# Tuning an antibody Fv against a putative pterin-4-alpha-carbinolamine dehydratase

The surface covered by this antibody Fv was a patch of beta strands, their adjoining loops and one side of a helix on a putative pterin-4-alpha-carbinolamine dehydratase from Pseudomonadaceae. All structures and binding outcomes here came from computer prediction, with nothing measured at the bench.

Target sequence: MSDAQPSQVQAAAAEESRVSDEELTTLLEQIPDWNIRVRNGVKQLEKVYGFKDFKQALNFVNAVGGMAEKANHHPALLLEWGQVTVTWWSHEIKGLHPRDFQLASRTDELSK

Starting Fv: VH: QVQLLESGAELARPGASVKLSCKASGYDSLSFDIQWVRQRPGQGLEWIGAILPVVKHARYSQKFKGKATLTADTSSSTASMQLSSLASEDSAVYYCARERRNILYWGQGTSVTVSS VL: DIQMTQSPSSLSASLGGKVTITCKANQDVKNFVAWYQHKPGKGPRLLIYYTNRLESGISSRFSGSGSGRDYSFSISNLEPEDAATYYCLQGDKLPWTFGGGTKLEIK

Folding the sequences together gives this model.
């Protein structure tokens, strides 16, 4: 029987849900052009996509946004002239889950 | 701006190994990978590989697999490259570079001379 | 691997003149092209990134353009300090690859 507080149970579950450092190595090989960034202690997947102009970058942002909405899992999107930066992570576990890698791969498919 | 401090020049015999270091200073260098490039005398620039210090994940060009080994020590903000089985063609200037958003910012280079 | 074909390999020009250097990729590199100045004994110095963006602190005499597979780099109002070797770099896909370099001499 556990007397752990609800917040301690939620923190332990979040840690168990995050990919381990060993798993990160294997998963990153599946998306070789993505990088890991750490912001406020949270690991995130990030990639910069290049485009001819702002219109093409905007179209890509809308495509990724549509995919994210269908998946009910949302990235950060930074739109600039000719570039989009896409950042995936799982907010509730404050880190990376295998789903973030799946969505990163699908983001690559949308850029083709 | 991140500054890179590279280890000093190396003189080695054929078949030996050397370990080059690249210490990053400035703001949090753990967020970006460190890349390695060489230039042989009279030649252009060759990409060797990159390491993501946060997860110590290394990637290599095919030419340098088995020749170069990349490691990182996050506590000292230092990336290292070991070059093994040195031959005369490995004599070159070796650069480390900080990658940010697909852009490289270079160190000053470390000379490696392999002589029999 | 993506190949970057840089032209010309060497070039001589007069003070105050203008030069243009090109790089052609064997596939689309999504405007991830950077240009570096390299002088003996120093690390390469970033001049232009993302095809046409000038690095902070770099003279506007340097410029870049291009898209897809075709990229150009120019230096105007040449100064003696511009004598160096110049490289393009594609940063789209690993392994990142360089052009063969252009040695610029000022006569």
């Amino acid at each position: 029987m556990s007397d752990a507080q609800p917040s301690q149970v939620q923190a332990a579950a979040a840690e168990e849900s995050r990919v381990s450092d060993e798993e990160l190595t294997t998963l990153l090989e599946q998306i070789p052009d993505w990088n890991i960034r750490v912001r406020n202690g949270v690991k995130q997947l990030e990639k910069v996509y290049g485009f001819k102009d702002f219109k093409q970058a905007l179209n890509f942002v809308n495509a990724v946004g549509g995919m994210a909405e269908k998946a009910n899992h949302h990235p950060a999107l930074l739109l600039e002239w000719g570039q989009v930066t896409v950042t995936w992570w799982s907010h509730e576990i404050k880190g990376l889950h295998p789903r973030d890698f799946q969505l990163a791969s699908r983001t690559d498919e949308l850029s083709k | 701006q991140v500054q890179l401090l590279e280890s000093g020049a190396e003189l080695a015999r054929p078949g030996a190994s050397v370990k080059l270091s690249c210490k990053a200073s400035g703001y949090d260098s753990l967020s970006f990978d460190i890349q390695w490039v060489r230039q042989r005398p009279g030649q252009g620039l060759e990409w060797i590989g990159a390491i993501l210090p946060v997860v110590k994940h290394a990637r290599y060009s095919q030419k340098f697999k088995g020749k170069a080994t990349l490691t990182a020590d996050t506590s000292s903000s230092t990336a290292s490259m070991q070059l093994s089985s040195l031959a005369s063609e490995d004599s070159a200037v070796y650069y480390c570079a900080r990658e940010r958003r697909n852009i490289l910012y270079w160190g000053q280079g470390t000379s490696v001379t392999v002589s029999s | 691997d993506i190949q970057m074909t840089q032209s010309p390999s060497s070039l001589s020009a007069s003070l105050g003149g203008k030069v243009t250097i090109t790089c052609k990729a064997n596939q689309d590199v999504k405007n991830f092209v950077a240009w570096y100045q390299h002088k003996p004994g120093k690390g390469p110095r970033l001049l232009i990134y993302y095809t046409n963006r000038l690095e902070s602190g770099i003279s506007s005499r340097f410029s870049g353009s291009g898209s897809g597979r075709d990229y150009s780099f120019s230096i105007s109002n040449l100064e003696p300090e511009d004598a160096a070797t110049y490289y393009c770099l594609q940063g789209d896909k690993l392994p990142w690859t360089f052009g063969g370099g252009t040695k610029l001499e000022i006569k």

Numbering runs sequentially along each chain and follows no antibody scheme. Binder residues are labelled VH or VL, and each mutant was built on, and compared with, the best design so far.

## 1. VH R59M

VH Arg59, in CDR-H2, lay against target Pro32 and hydrogen-bonded to the backbone of Pro32 and Trp34. With methionine there, predicted affinity fell sharply, and the complex could not be modelled reliably. Methionine keeps a long side chain but cannot donate hydrogen bonds, which this target loop probably needs.

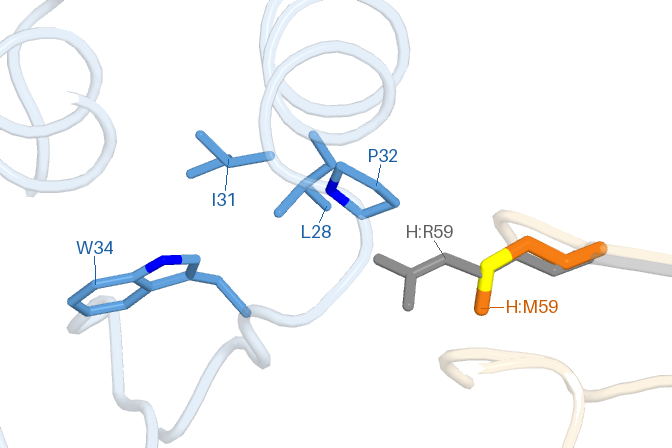
VH R59M laid onto the earlier pose near target Leu28, Ile31, Pro32 and Trp34, with the old side chain gray, the new one orange and target residues blue. Throughout, dashed lines are the polar contacts of just the one model drawn; the discussion ignores those that don't recur across predictions.

## 2. VL N31Q

VL Asn31, in CDR-L1, hydrogen-bonded to the backbone of target Phe51. The glutamine mutant ranked higher and became the best design so far.

Gln31 traded that bond for packing against Phe51 and Lys52, perhaps through its extra methylene. Elsewhere, VL Leu94 gained a backbone hydrogen bond to target Asp33, and VL Lys93 came near the like-charged target Lys47.

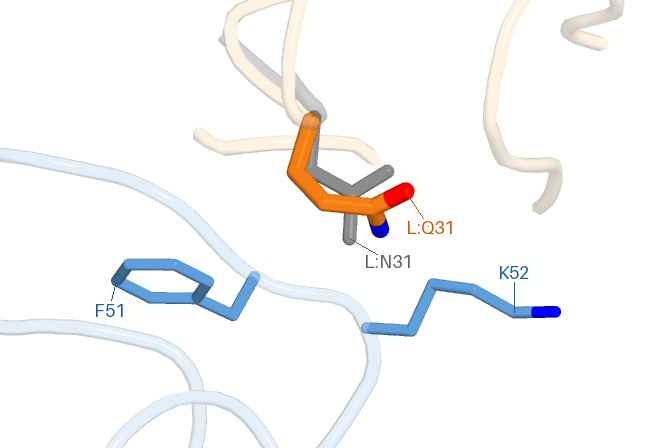
VL N31Q beside target Phe51 and Lys52.

## 3. VH H57T + R101M

VH His57 rested on target helix residues Thr25, Leu28 and Glu29. VH Arg101, in CDR-H3, touched target Val48, formed a salt bridge with Glu80 and hydrogen-bonded to Thr85.

The pair gave a large predicted loss and no trustworthy binding mode. Methionine can make neither of arginine's polar interactions, a plausible cause, although the shorter threonine may also have contributed.

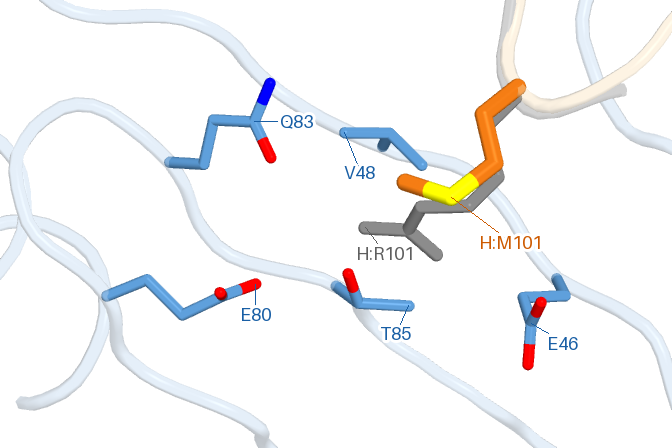
VH R101M laid onto the earlier pose among target Glu46, Val48, Glu80, Gln83 and Thr85.

## 4. VH R59F + VL Q31W

Aromatic rings replaced VH Arg59, which bonded to the backbone of target Pro32 and Trp34, and VL Gln31, which contacted target Phe51 and Lys52. This mutant ranked far lower, with its placement uncertain. Losing Arg59 had already been enough for that, so little can be said about the tryptophan.

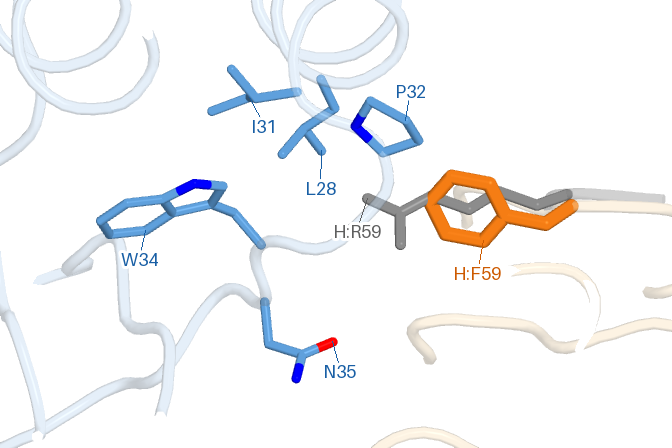
VH R59F laid onto the earlier pose near target Leu28, Ile31, Pro32, Trp34 and Asn35.

## 5. VL Y50I + L94I

VL Tyr50, in CDR-L2, leaned on target Gln83, while VL Leu94, in CDR-L3, made a backbone hydrogen bond to target Asp33. Two isoleucines were computed to be strongly unfavorable.

Ile94 kept the bond and added contact with Pro32, but Ile50 only grazed Gln83. VH Arg59 also lost its bond to target Trp34. Removing the broad tyrosine ring is the likelier culprit, though the pair cannot establish that.

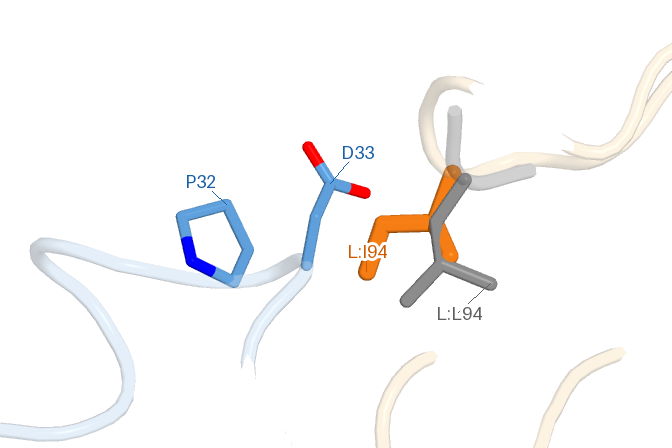
VL L94I beside target Pro32 and Asp33.

## 6. VH E99D + VL Y50L

VH Glu99, in CDR-H3, made marginal contact with target Asn35, and VL Tyr50 met target Gln83. Predicted affinity dropped steeply in this mutant.

The shorter Asp99 had no stable partner. Leu50 still contacted Gln83, to which VH Arg101 gained a hydrogen bond, so the contacts do not readily explain a loss this large.

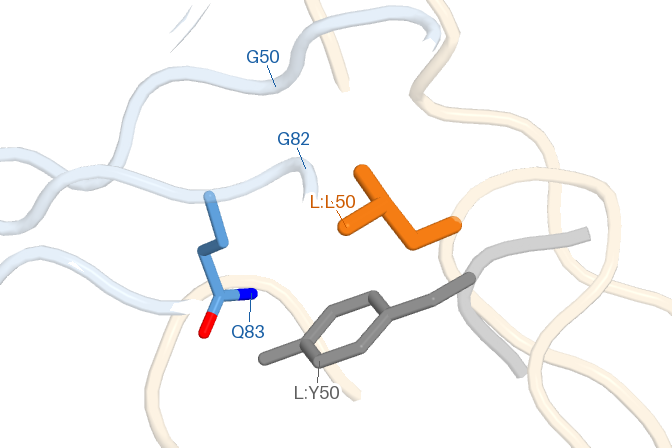
VL Y50L near target Gly50, Gly82 and Gln83.

## 7. VH V54T + N102I

VH Val54, in CDR-H2, nestled against target Ile36 and Val38, whereas VH Asn102, in CDR-H3, just brushed target Val48. The combination ranked much lower and yielded no dependable complex. Threonine may have put a hydroxyl into a greasy contact, or isoleucine may have disturbed CDR-H3.

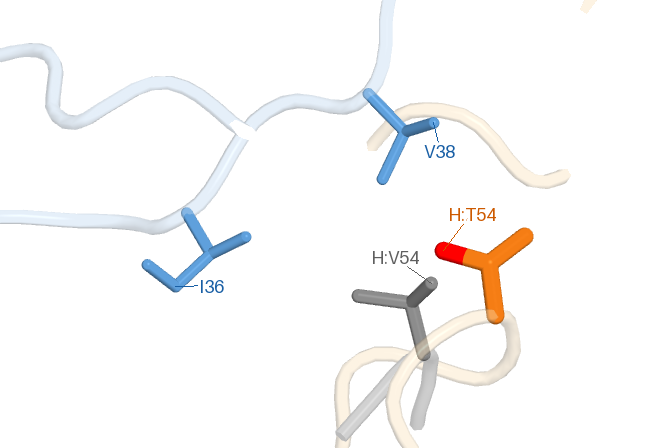
VH V54T beside target Ile36 and Val38.

## 8. VL Y50K + R53N

In CDR-L2, VL Tyr50 contacted target Gln83 and VL Arg53 hydrogen-bonded to the backbone of target Trp81. Changing both brought a heavy predicted loss.

Lys50 kept contact with Gln83 and bonded to the Gly82 backbone, but Asn53, probably too short, made no lasting contact. The new bond apparently could not make up for losing the ring and arginine's reach.

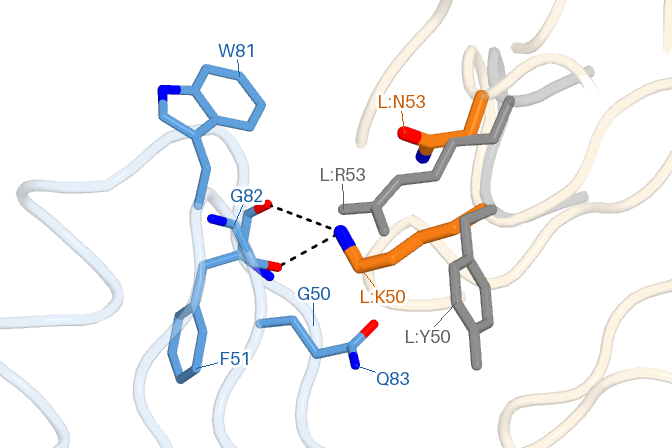
VL Y50K + R53N near target Gly50, Phe51, Trp81, Gly82 and Gln83.

## 9. VL F32L

VL Phe32, in CDR-L1, covered target strand residues Val48, Tyr49 and Gly50. Leucine left predicted affinity essentially unchanged and was not kept.

Leu32 only skimmed Val48 and Gly50. Gains elsewhere may have compensated, including hydrogen bonds from VH Glu99 to target Asn35 and from VL Gln31 to the target Phe51 backbone.

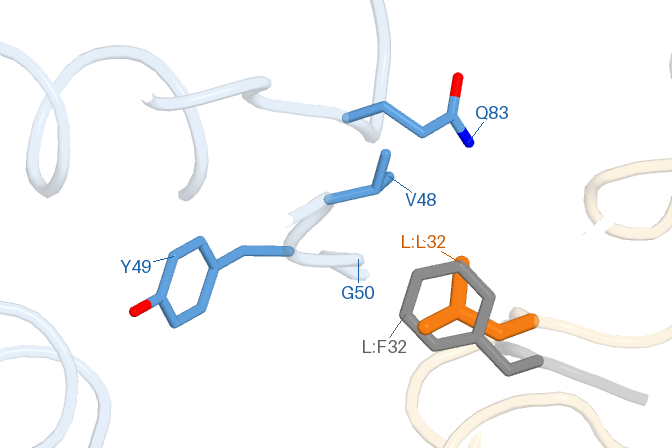
VL F32L near target Val48, Tyr49, Gly50 and Gln83.

## 10. VH N102D + VL Y50V

VH Asn102 sat at the fringe of target Val48, and VL Tyr50 lay on target Gln83. This pair was computed to be highly unfavorable, and its binding mode was doubtful. A new charge near hydrophobic Val48 could be costly, as could shrinking the tyrosine to valine.

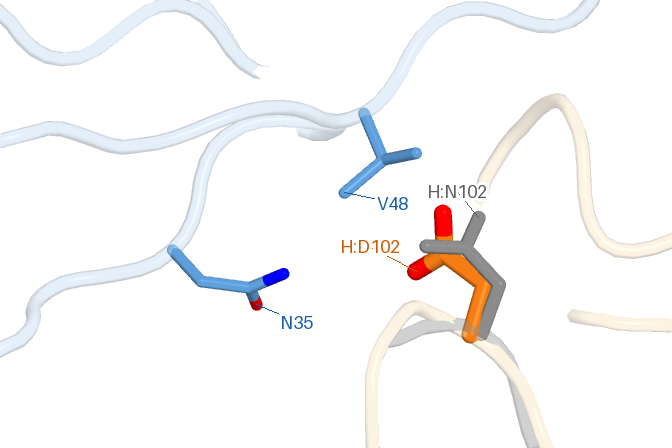
VH N102D near target Asn35 and Val48.

## 11. VH R59Y + E99S

VH Arg59 held the backbone of target Pro32 and Trp34, while VH Glu99 lightly touched target Asn35. The mutant ranked far lower, with no convincing placement. Tyrosine's hydroxyl seems a poor stand-in for a flexible, charged guanidinium group, although the serine's share is unknown.

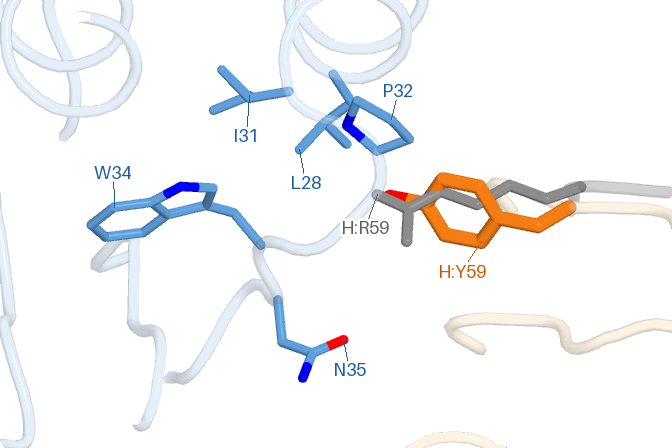
VH R59Y laid onto the earlier pose near target Leu28, Ile31, Pro32, Trp34 and Asn35.

## 12. VH S31D

VH Ser31, in CDR-H1, had no consistent target contact. With aspartate the design ranked about the same, so serine stayed.

Asp31 did lie against target Arg37 and form a salt bridge with it. An exposed ion pair often barely repays the water it displaces, which may be why no benefit appeared.

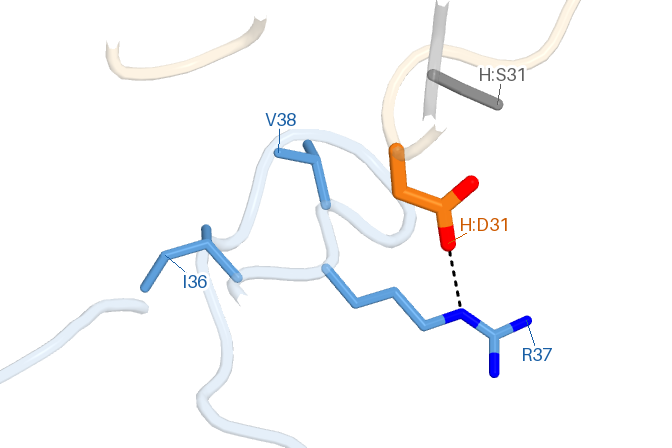
VH S31D near target Ile36, Arg37 and Val38.

## 13. VH F32Y + VL D92N

VH Phe32, in CDR-H1, now only grazed target Arg37, and VL Asp92, in CDR-L3, did the same to target Asp33. Predicted affinity rose, and both substitutions were carried forward.

Tyr32 rested against Arg37 and hydrogen-bonded to it. Asn92 remained peripheral, but removed a negative charge near Asp33. Either could explain the gain, which came despite VH Arg59 losing its bond to target Trp34.

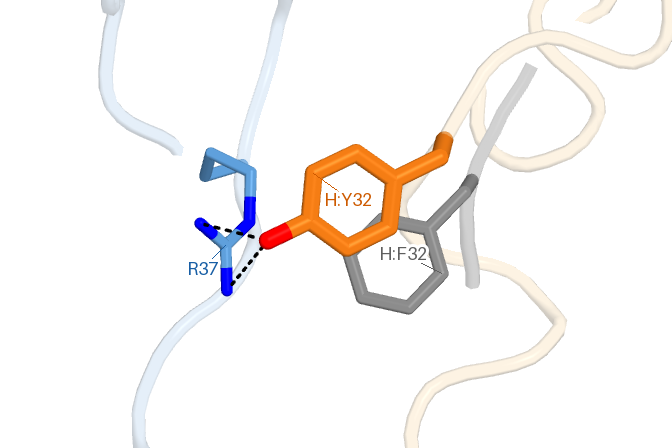
VH F32Y beside target Arg37.

## 14. VH H57N + VL F32I

VH His57 contacted target Thr25 and Leu28, and VL Phe32 spanned target Val48, Tyr49 and Gly50. The result was a large predicted loss.

Asn57 scarcely reached the helix, Ile32 retained only Val48, and VL Gln31 lost target Lys52. Thinning both patches at once may have been too much. Leucine's tolerance at VL 32 does not clear isoleucine, which branches differently.

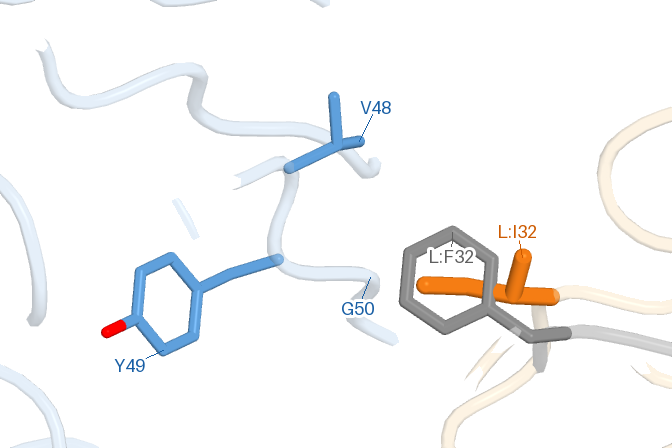
VL F32I near target Val48, Tyr49 and Gly50.

## 15. VH S31L + Y32L

VH Ser31 now brushed target Ile36, Arg37 and Val38, while VH Tyr32 hydrogen-bonded to and lay against Arg37. The double leucine mutant ranked lower.

The Fv also adopted a different pose. Leu31 met target Met67, Lys70 and Ala71 and made a backbone hydrogen bond to Gln102, while Leu32 touched Ala71. A greasier CDR-H1 may have favored this other surface.

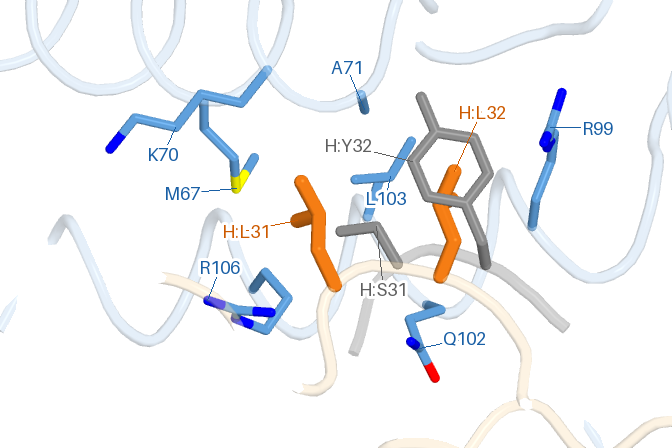
VH S31L + Y32L, with the old binder laid onto the new pose, near target Met67, Lys70, Ala71, Arg99, Gln102, Leu103 and Arg106.

## 16. VL F32W

VL Phe32 lay across target Val48, Tyr49 and Gly50. Tryptophan was computed to be very unfavorable, leaving no credible model of the complex. Since the smaller leucine had been tolerated, the indole was probably too bulky for this space.

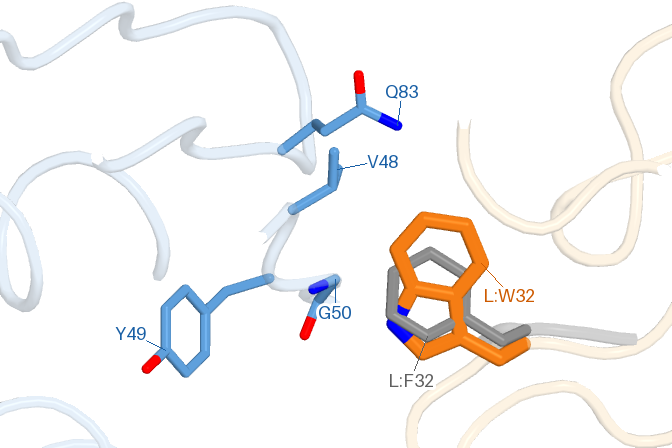
VL F32W laid onto the earlier pose near target Val48, Tyr49, Gly50 and Gln83.

## 17. VH D33Q

VH Asp33, in CDR-H1, hardly reached target Asn35. Glutamine produced a predicted gain and joined the best design so far.

Gln33 hydrogen-bonded to Asn35, and VH Leu52 shifted its contact from target Ile36 to Asn35. A longer, neutral amide that can both donate and accept hydrogen bonds probably suits an asparagine partner.

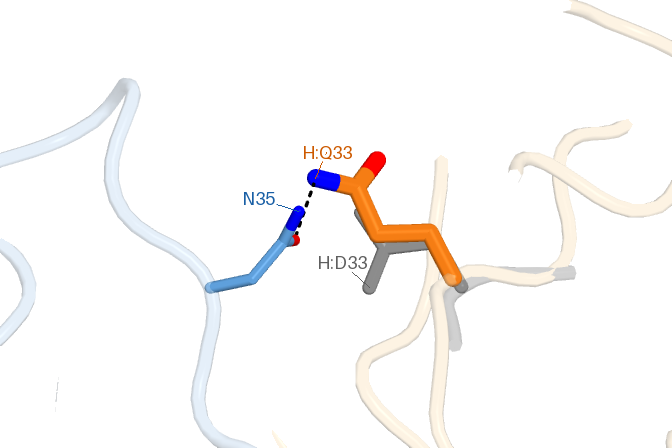
VH D33Q beside target Asn35.

## 18. VL Y50E

VL Tyr50 still rested on target Gln83. With glutamate in its place, predicted affinity fell, and the substitution was dropped.

Glu50 hydrogen-bonded to Gln83, but this apparently did not replace the ring's packing. This lone substitution supports what the paired ones suggested, that the position prefers a broad aromatic face.

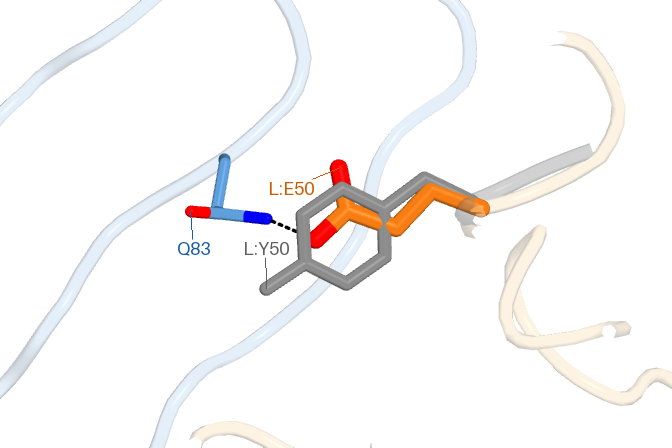
VL Y50E beside target Gln83.

## The final design and what this target wants

The best design overall was mutant 17, carrying VH F32Y + D33Q and VL N31Q + D92N. It ranked far higher than the start, and its interface was predicted with confidence.

Final Fv: VH: QVQLLESGAELARPGASVKLSCKASGYDSLSYQIQWVRQRPGQGLEWIGAILPVVKHARYSQKFKGKATLTADTSSSTASMQLSSLASEDSAVYYCARERRNILYWGQGTSVTVSS VL: DIQMTQSPSSLSASLGGKVTITCKANQDVKQFVAWYQHKPGKGPRLLIYYTNRLESGISSRFSGSGSGRDYSFSISNLEPEDAATYYCLQGNKLPWTFGGGTKLEIK

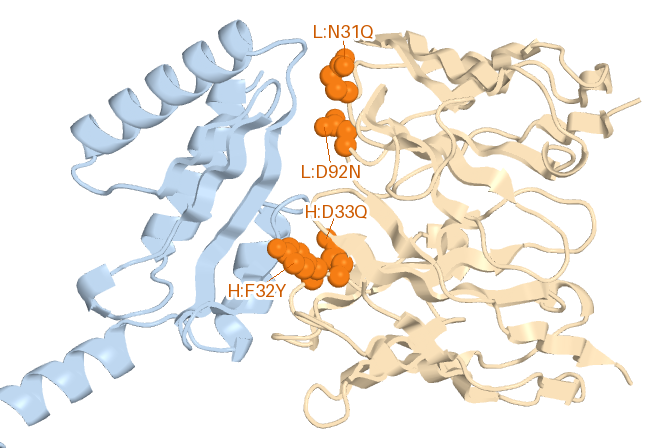
The final complex, with the target pale blue, the binder pale orange and side chains that differ from the start as orange spheres.

The predictions favor long hydrogen-bond donors at the polar anchors: VH Arg59 for the target Pro32 backbone and, on evidence from paired substitutions only, VH Arg101 for Glu80 and Thr85 and VL Arg53 for the Trp81 backbone. Target Asn35 suits polar partners with enough reach, here VH Gln33 and Glu99. Glutamine is also favored at VL 31, beside target Lys52.

For packing, the models favor VL Tyr50 on target Gln83 and a hydrophobe no larger than phenylalanine at VL 32, over Val48 to Gly50. In the final model, VH Leu52, Val54, Val55 and His57 covered the target helix and nearby strands. VH Tyr32 and VL Asn92 are favored only as a pair, and neither was among that model's main contacts.

The predictions argue against hydrophobic or aromatic replacements at VH 59, tryptophan at VL 32, removing the ring at VL 50 and paired leucines at VH 31 and 32. They also caution against trusting a new salt bridge or hydrogen bond by itself, since neither VH Asp31 nor VL Glu50 brought a predicted gain.